Reshaping a nanobody against a YaeF/YiiX family amidase

The surface this nanobody covers is a patch of loops, where hydrophobic side chains and exposed backbone lie among positively charged lysine and arginine. It belongs to a permuted papain-like amidase of the YaeF/YiiX C92 family from Alcaligenaceae, and the sequence here may be just one domain of that enzyme.

Target sequence: MSVDGLLVQRYDRRLNNCLHFAALAWERLTGDRGLVSVREDDIAGMRGVMRRYLLIKGPTAVPSIVLLDTLSGEPHIGVCYRRRLLHLTEAGASFFPFDLAASTYRNPRFYVCR

Starting nanobody: QVQLQESGGGLEQAGDSLRLSCAASGLTSSIRAAGWFRQAPGKEREFVAYINLSDGFTYYTNSVKGRFTISRDNAKNTVYLQMNSLKPEDTAVYYCARDTGSVISLESEDYDYWGQGTQVTVSS

Modelled complex:
């Protein structure tokens, strides 16, 4: 499945941040809407949503949700697909090999539907 | 070192059932999980099913859910794949694999031991 249509997305802190983008990408790749209801400011809700998913080893060829920590300790979220990180930052949307794209992040955790 | 041997492959008609077996021998004490993968002609090897050998937790790729069942017999060091309601799209070489890691993986490169494969062919 092509992700090219997602790569034109522009970052907006309130309306199109990393979580909004991850939810869109996840739904497009899997049909799962489980991330749509998660609010950015709700850390407890994010933990609750992840409990509904299965933690797996990654990176993955199949679509998986990826939680990461920035070097400053802030949470970041994207989707892993074809062993690449699909995510949105203030620099724009990107889909690069996971090991390269994730080199500035810590503690990647990968999740799939149960 | 661990050796895995698949058996039970064959030629079936759509709608039929088939049971694959995978016996493990050798130094099996570090093995935590087993999986089945398959590879159709011209395609990459893909995940089919997983079982945790300690607690029996199972996981399946979407295309086989409800039709295939992975199971284990720890006393025989054997893992099975019961394949019901077979479809032509299930035609592939089926490989069993074993994993020493504690976290489930759907990626073939994360499995430590592999069998030689057994052919399953489903005609319409």
């Amino acid at each position: 499945m092509s992700v090219d249509g997602l790569l034109v997305q522009r970052y907006d802190r309130r309306l199109n941040n990393c979580l909004h983008f991850a939810a869109l990408a996840w739904e497009r790749l899997t049909g799962d809407r489980g991330l749509v209801s998660v609010r950015e400011d709700d850390i407890a809700g994010m933990r609750g949503v992840m409990r509904r998913y299965l933690l797996i080893k990654g990176p993955t060829a199949v679509p998986s949700i990826v939680l990461l920590d920035t070097l400053s300790g802030e949470p970041h979220i994207g989707v892993c697909y074809r062993r690449r990180l699909l995510h949105l930052t203030e620099a724009g949307a990107s889909f690069f090999p996971f090991d390269l794209a994730a080199s500035t992040y810590r503690n990647p955790r990968f999740y799939v539907c149960r | 070192q661990v050796q895995l041997q698949e058996s039970g492959g064959g030629l079936e008609q759509a709608g039929d059932s088939l049971r694959l077996s995978c016996a493990a021998s050798g130094l099996t004490s570090s093995i935590r999980a087993a999986g089945w993968f398959r590879q159709a002609p011209g395609k990459e090897r893909e995940f089919v099913a997983y079982i945790n050998l300690s607690d029996g937790f199972t996981y399946y790729t979407n295309s086989v859910k409800g039709r295939f069942t992975i199971s284990r017999d720890n006393a025989k060091n054997t893992v099975y794949l019961q394949m019901n309601s077979l479809k032509p799209e299930d035609t592939a070489v089926y490989y069993c694999a074993r994993d020493t890691g504690s976290v489930i993986s759907l990626e073939s490169e994360d499995y430590d031991y592999w069998g030689q494969g057994t052919q399953v062919t489903v005609s319409s």

The nanobody begins with two binding loops on the target: CDR2, which carries F57 and Y59, and CDR3, which makes contact between V103 and D110. All structures and outcomes here are computed rather than measured, with each change in binding reflecting how a structure prediction model rates that variant's interface. Each step makes one or more substitutions in the baseline, the best nanobody so far.

Step 1 changes Y to M at position 59. The tyrosine rests against target L54 and R114 and hydrogen bonds to the backbone of target C113. Here the substitution sharply lowers predicted binding and is dropped. The variant cannot be placed reliably, but methionine has neither ring nor hydroxyl, so both the packing and the hydrogen bond may suffer.

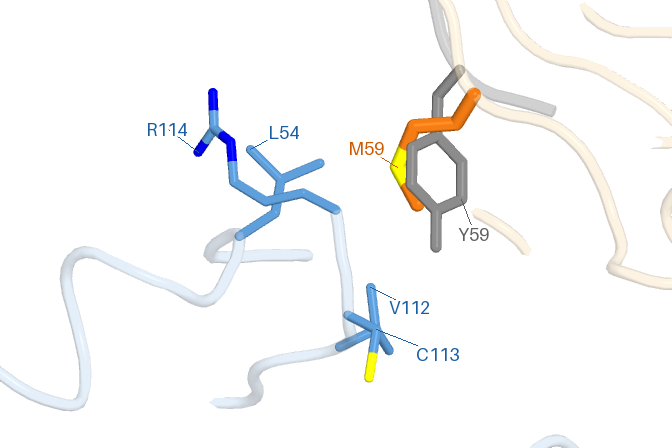
Y to M at position 59 beside target L54, V112, C113 and R114, with the old side chain gray, the new one orange and target residues blue. Only one of the repeated predictions is pictured each time, with dashes for its possible hydrogen bonds; the text follows the consensus of the predictions, so the two can differ.

Step 2 changes G to D at position 101 and E to D at position 107. The glycine has no steady contact, while the glutamate lies against target T60 and A61, hydrogen bonds to the A61 backbone and forms a salt bridge with target R83. The variant shows better predicted binding and becomes the baseline. D101 pairs with target K57, the shorter D107 keeps only the R83 bridge, and binder L106 now reaches target V112. The added charge pair is a plausible cause, though the two substitutions are not separated here.

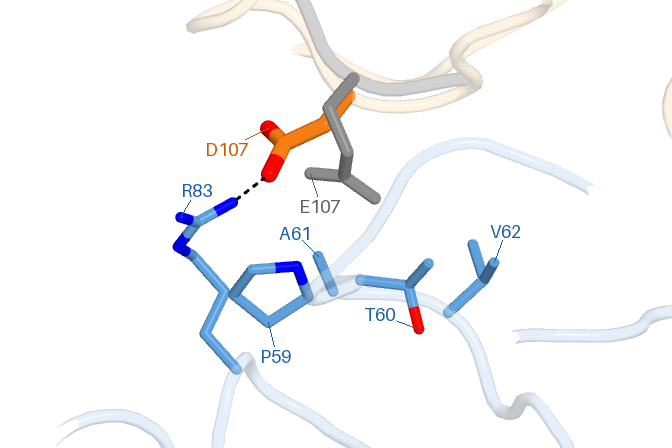
E to D at position 107, with target P59, T60, A61, V62 and R83.

Step 3 changes E to R at position 109, where the glutamate now only grazes target R83. The substitution is predicted to destabilize the complex, so the baseline stands. R109 lies against R83, putting like charges together, and binder L106 loses target V112. Either could contribute in this setting.

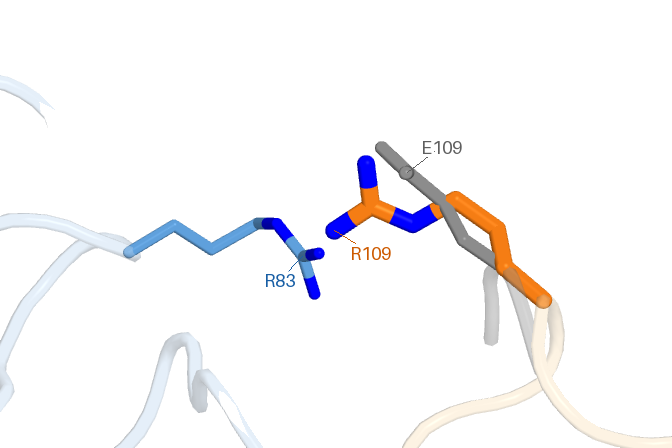
E to R at position 109, next to target R83.

Step 4 changes D to L at position 107, replacing the salt bridge partner of target R83. Relative to the baseline, this variant is expected to bind far worse, and it is discarded. No dependable pose emerges. Leucine is roughly the shape of aspartate but nonpolar, which suggests that the acid group matters.

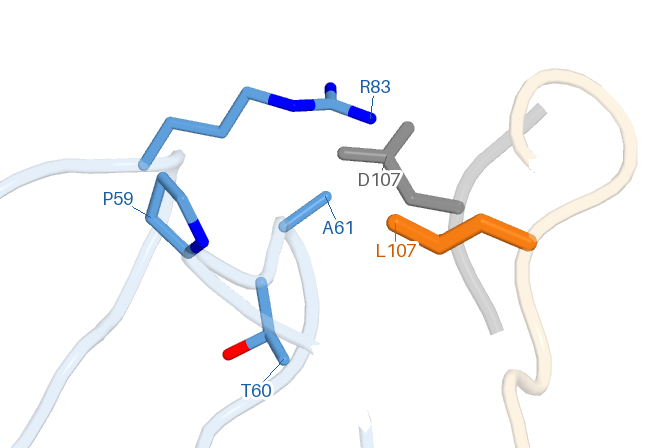
D to L at position 107, with target P59, T60, A61 and R83.

Step 5 changes S to D at position 105, where the serine sits against target K57. With aspartate in place, the target is predicted to be engaged far worse than by the baseline, so serine stays. An acid near a lysine sounds attractive, and without a trustworthy pose the contacts cannot explain the loss. There may be little room for a larger side chain.

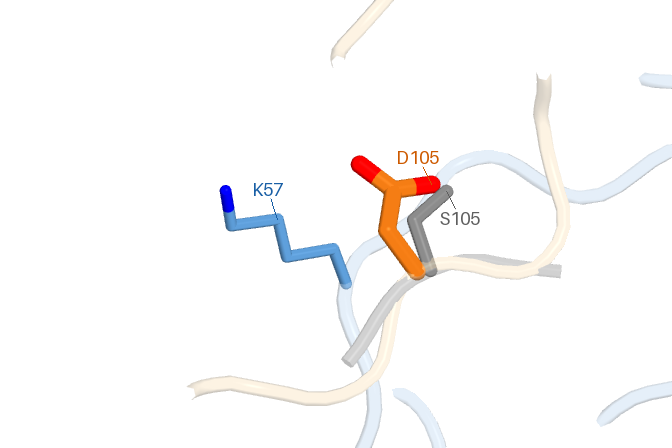
S to D at position 105, next to target K57.

Step 6 changes F to Y at position 57 and I to L at position 104. Both old residues touch target L54, and the isoleucine also meets target I56 and shares a backbone hydrogen bond with target K57. Here the pair greatly lowers computed binding and is set aside. Both changes are chemically conservative, yet the pose becomes uncertain, and neither can be blamed alone.

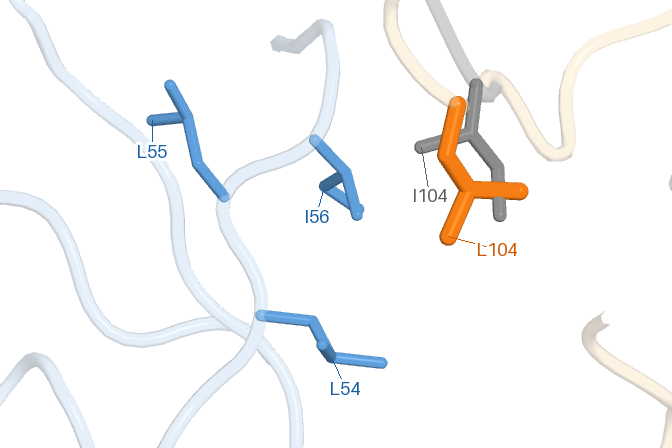
I to L at position 104, with target L54, L55 and I56.

Step 7 changes F to L at position 57, I to N at position 104 and D to E at position 110. The first two old residues cover target L54 and I56 between them, and the aspartate leans on target K57. The variant shows much poorer predicted binding and is not kept. It has no reliable pose. A polar asparagine on a hydrophobic patch is one suspect among the three.

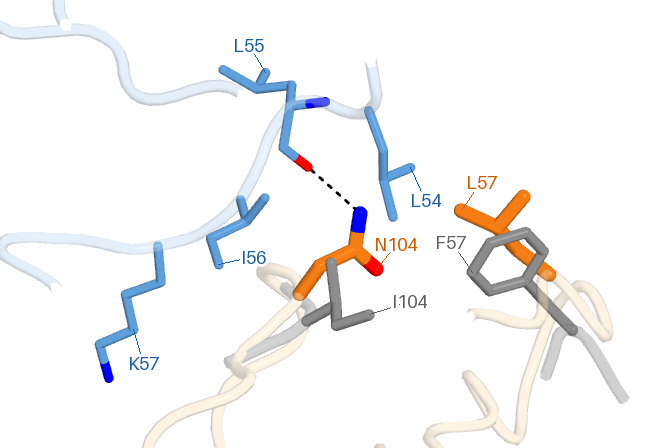
I to N at position 104 and F to L at position 57, with target L54, L55, I56 and K57.

Step 8 changes I to V at position 104 alone, trimming the side chain that touches target L54 and I56. The substitution leaves the modelled stability of the complex about the same, and the baseline keeps isoleucine. Valine loses L54 but retains I56 and the backbone bond to target K57, while binder E109 settles against target R83. Valine branches at the same carbon as isoleucine, which may preserve the fit.

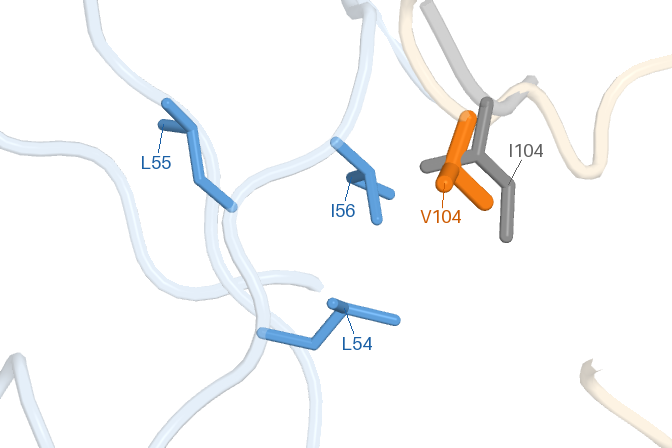
I to V at position 104, with target L54, L55 and I56.

Step 9 changes I to F at position 104, over the same target L54 and I56. Relative to the baseline, this variant is predicted to bind far worse, and isoleucine stays. The model cannot settle on a pose. The ring is probably too bulky, so being hydrophobic seems not to be enough.

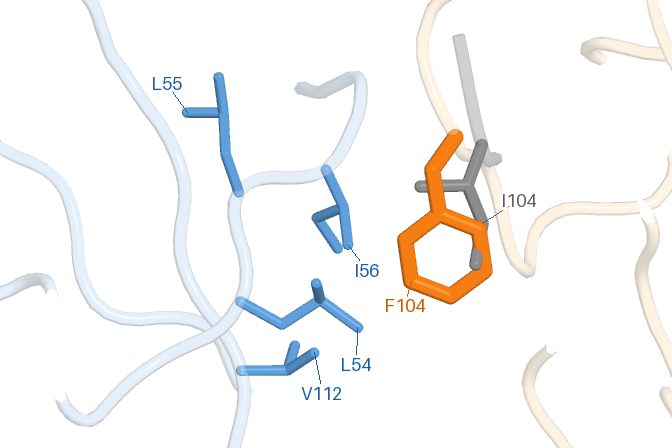
I to F at position 104, with target L54, L55, I56 and V112.

Step 10 changes Y to V at position 59 and I to V at position 104. The tyrosine touches target L54, V112 and R114 and bonds to the C113 backbone, while the isoleucine covers target L54 and I56. With both valines in place, modelled engagement is far worse than for the baseline, which stands. There is no firm pose, but V104 alone is tolerated in step 8, so losing the tyrosine is the likely cause.

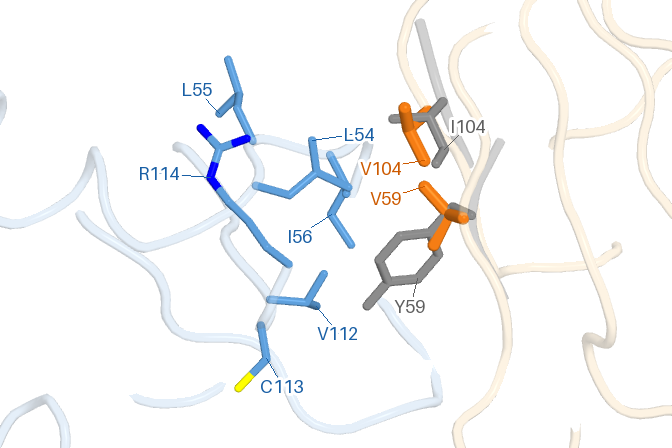
I to V at position 104 and Y to V at position 59, with target L54 to I56 and V112 to R114.

Step 11 changes D to Y at position 101, L to Y at position 106 and D to Y at position 110. D101 forms a salt bridge with target K57, D110 rests on that lysine, and L106 touches target I56 and V112. Here the three tyrosines steeply lower predicted binding and are dropped. The placement is uncertain, and lost negative charge, added bulk or both could be responsible.

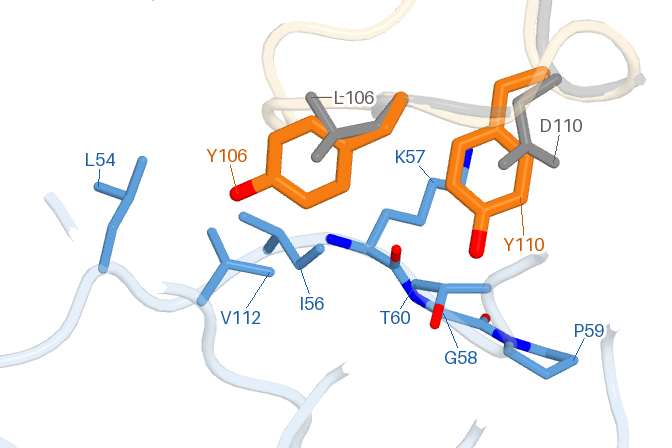
L to Y at position 106 and D to Y at position 110, laid onto the earlier design's pose near target residues including I56, K57, T60 and V112.

Step 12 changes F to Y at position 57 and S to Y at position 105, which contact target L54 and K57 respectively. The variant shows much poorer computed binding and is discarded. It yields no convincing pose. Crowding at position 105 would fit step 5, but binder Y57 also appears in step 6, so either could be at fault.

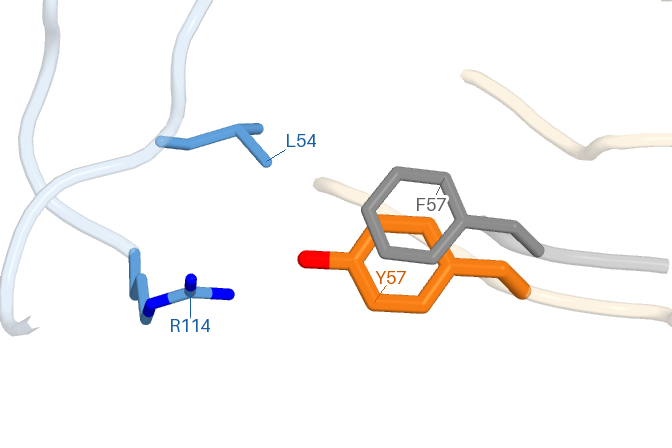
F to Y at position 57, with target L54 and R114.

Step 13 changes F to S at position 57 and D to E at position 107. The phenylalanine lies on target L54 and the aspartate pairs with target R83. Together the substitutions are predicted to destabilize the complex, and neither is kept. The pose is again unsure, leaving both the lost ring and the longer acid as possible reasons.

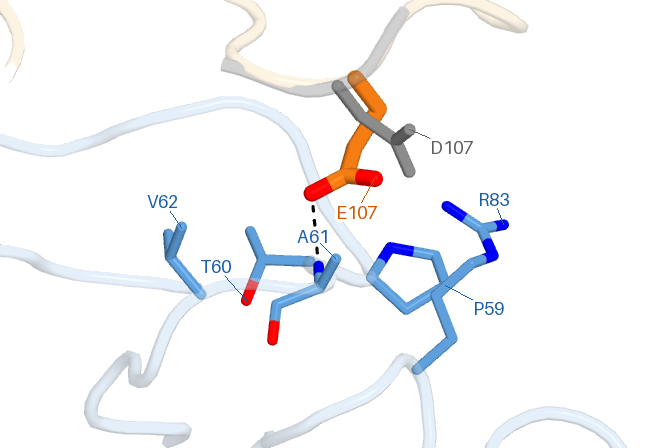
D to E at position 107, with target P59, T60, A61, V62 and R83.

Step 14 changes D to L at position 101, the salt bridge partner of target K57. Relative to the baseline, this variant is expected to bind far worse, so aspartate stays. No reliable structure results, but leucine cannot pair with lysine, and the outcome supports a role for the charge.

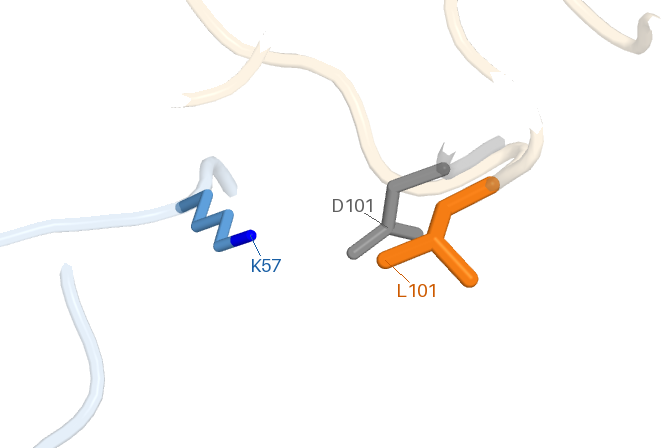
D to L at position 101, next to target K57.

Step 15 changes V to M at position 103, where valine touches target I56 and K57. With methionine in place, the target is predicted to be engaged better, and this becomes the baseline. M103 keeps both contacts and adds target L55, probably because its longer, flexible side chain can stretch along the loop.

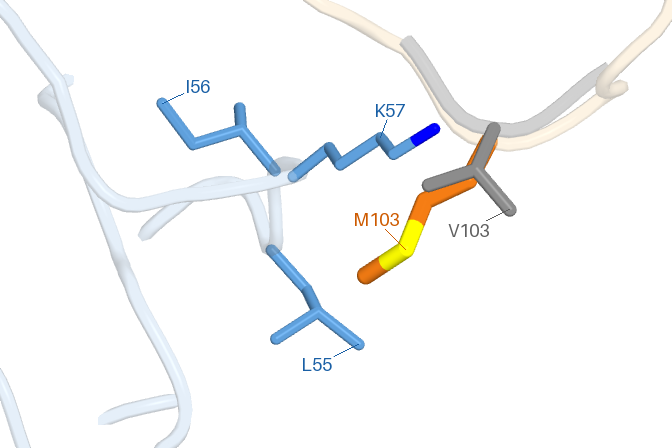
V to M at position 103, with target L55, I56 and K57.

Step 16 changes S to E at position 108 and E to R at position 109. The serine has no steady contact, and in this baseline the glutamate touches target R83 and forms a salt bridge with it. Here the pair raises predicted binding, and both are carried forward. E108 takes over the bridge, while R109 lies against R83 despite their like charges. Since R109 alone is unfavorable in step 3, the neighboring acid may offset it, though the baseline has also changed since then.

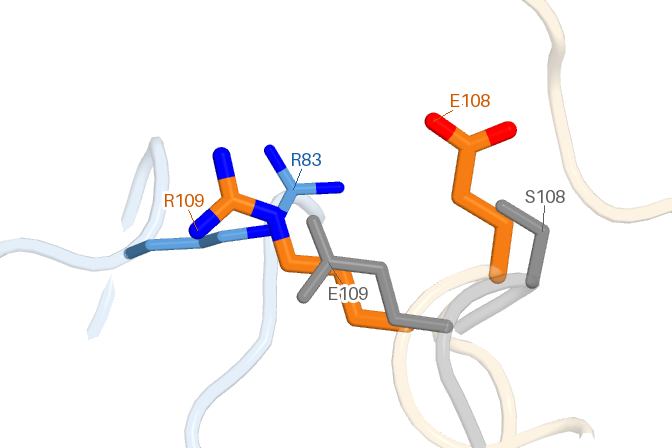
E to R at position 109 and S to E at position 108, next to target R83.

Step 17 changes F to A at position 57, D to T at position 101 and D to E at position 107. F57 touches target L54, D101 pairs with target K57, and D107 now bonds to the target A61 backbone as well as pairing with R83. The variant shows poorer predicted binding and is set aside. A57 has no steady contact and T101 only brushes K57. E107 lies against target T60 and A61 and keeps the backbone bond, but neither it nor binder E108 bridges to R83, and binder L106 loses target V112. The cost may be spread over these losses.

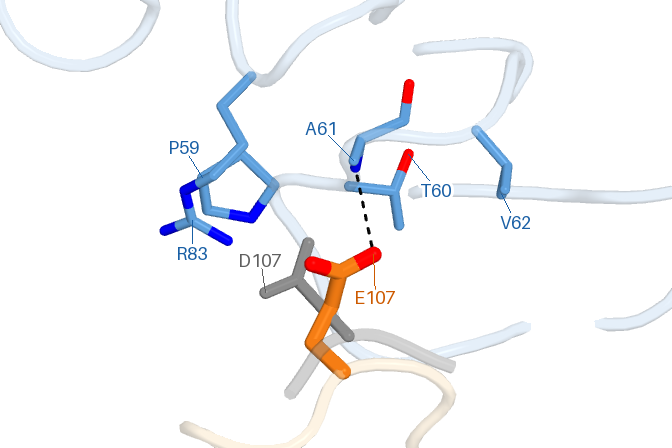
D to E at position 107, among target P59, T60, A61, V62 and R83.

Step 18 changes S to E at position 102, S to A at position 105 and L to I at position 106. S102 has no steady contact, S105 now only skims target K57, and L106 touches target I56 and V112. The combination is predicted to stabilize the complex and becomes the baseline. E102 still has no steady partner and A105 still skims K57, while I106 keeps I56 and trades V112 for target T60 and V62. That repacking could explain the gain, as could extra negative charge near a basic surface, but no substitution is isolated.

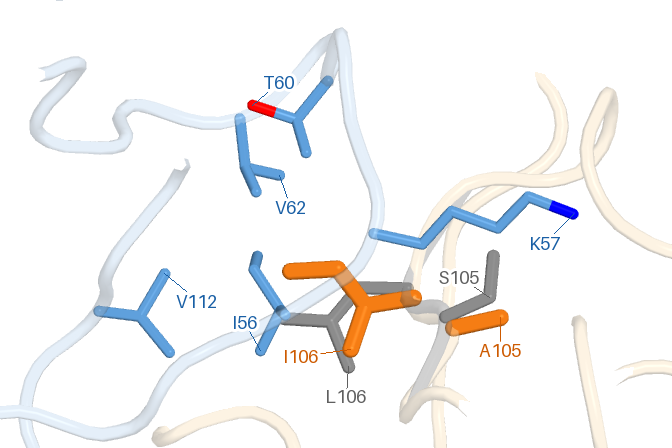
L to I at position 106 and S to A at position 105, with target I56, K57, T60, V62 and V112.

The best design overall comes from step 18 and carries D101, E102, M103, A105, I106, D107, E108 and R109, all in CDR3. It is predicted to bind far better than the start, with a confidently modelled interface.

Final nanobody: QVQLQESGGGLEQAGDSLRLSCAASGLTSSIRAAGWFRQAPGKEREFVAYINLSDGFTYYTNSVKGRFTISRDNAKNTVYLQMNSLKPEDTAVYYCARDTDEMIAIDERDYDYWGQGTQVTVSS

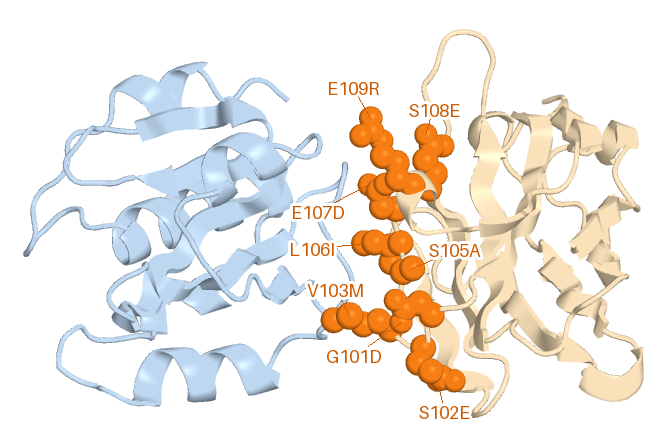
The whole final complex, with the target pale blue, the binder pale orange and side chains that differ from the start as orange spheres.

The predictions favor a hydrophobic center flanked by acids. In CDR2 they favor Y59, with its ring on target L54, V112 and R114 and its hydrogen bond to the C113 backbone. Every variant lacking binder F57 fares worse, although that position never changes alone. In CDR3 they favor a long, flexible M103 along target L55 to K57, isoleucine or valine at 104 with its backbone bond to K57, a small residue at 105 and an aliphatic one at 106. Around these, binder D101 pairs with target K57, and binder D107 and E108 pair with target R83.

The changes to avoid, by these predictions, are replacing binder Y59, putting an aromatic ring at 104 or an aspartate at 105, swapping the acid at 101 or 107 for a hydrophobic residue, and placing arginine at 109 without an acid at 108.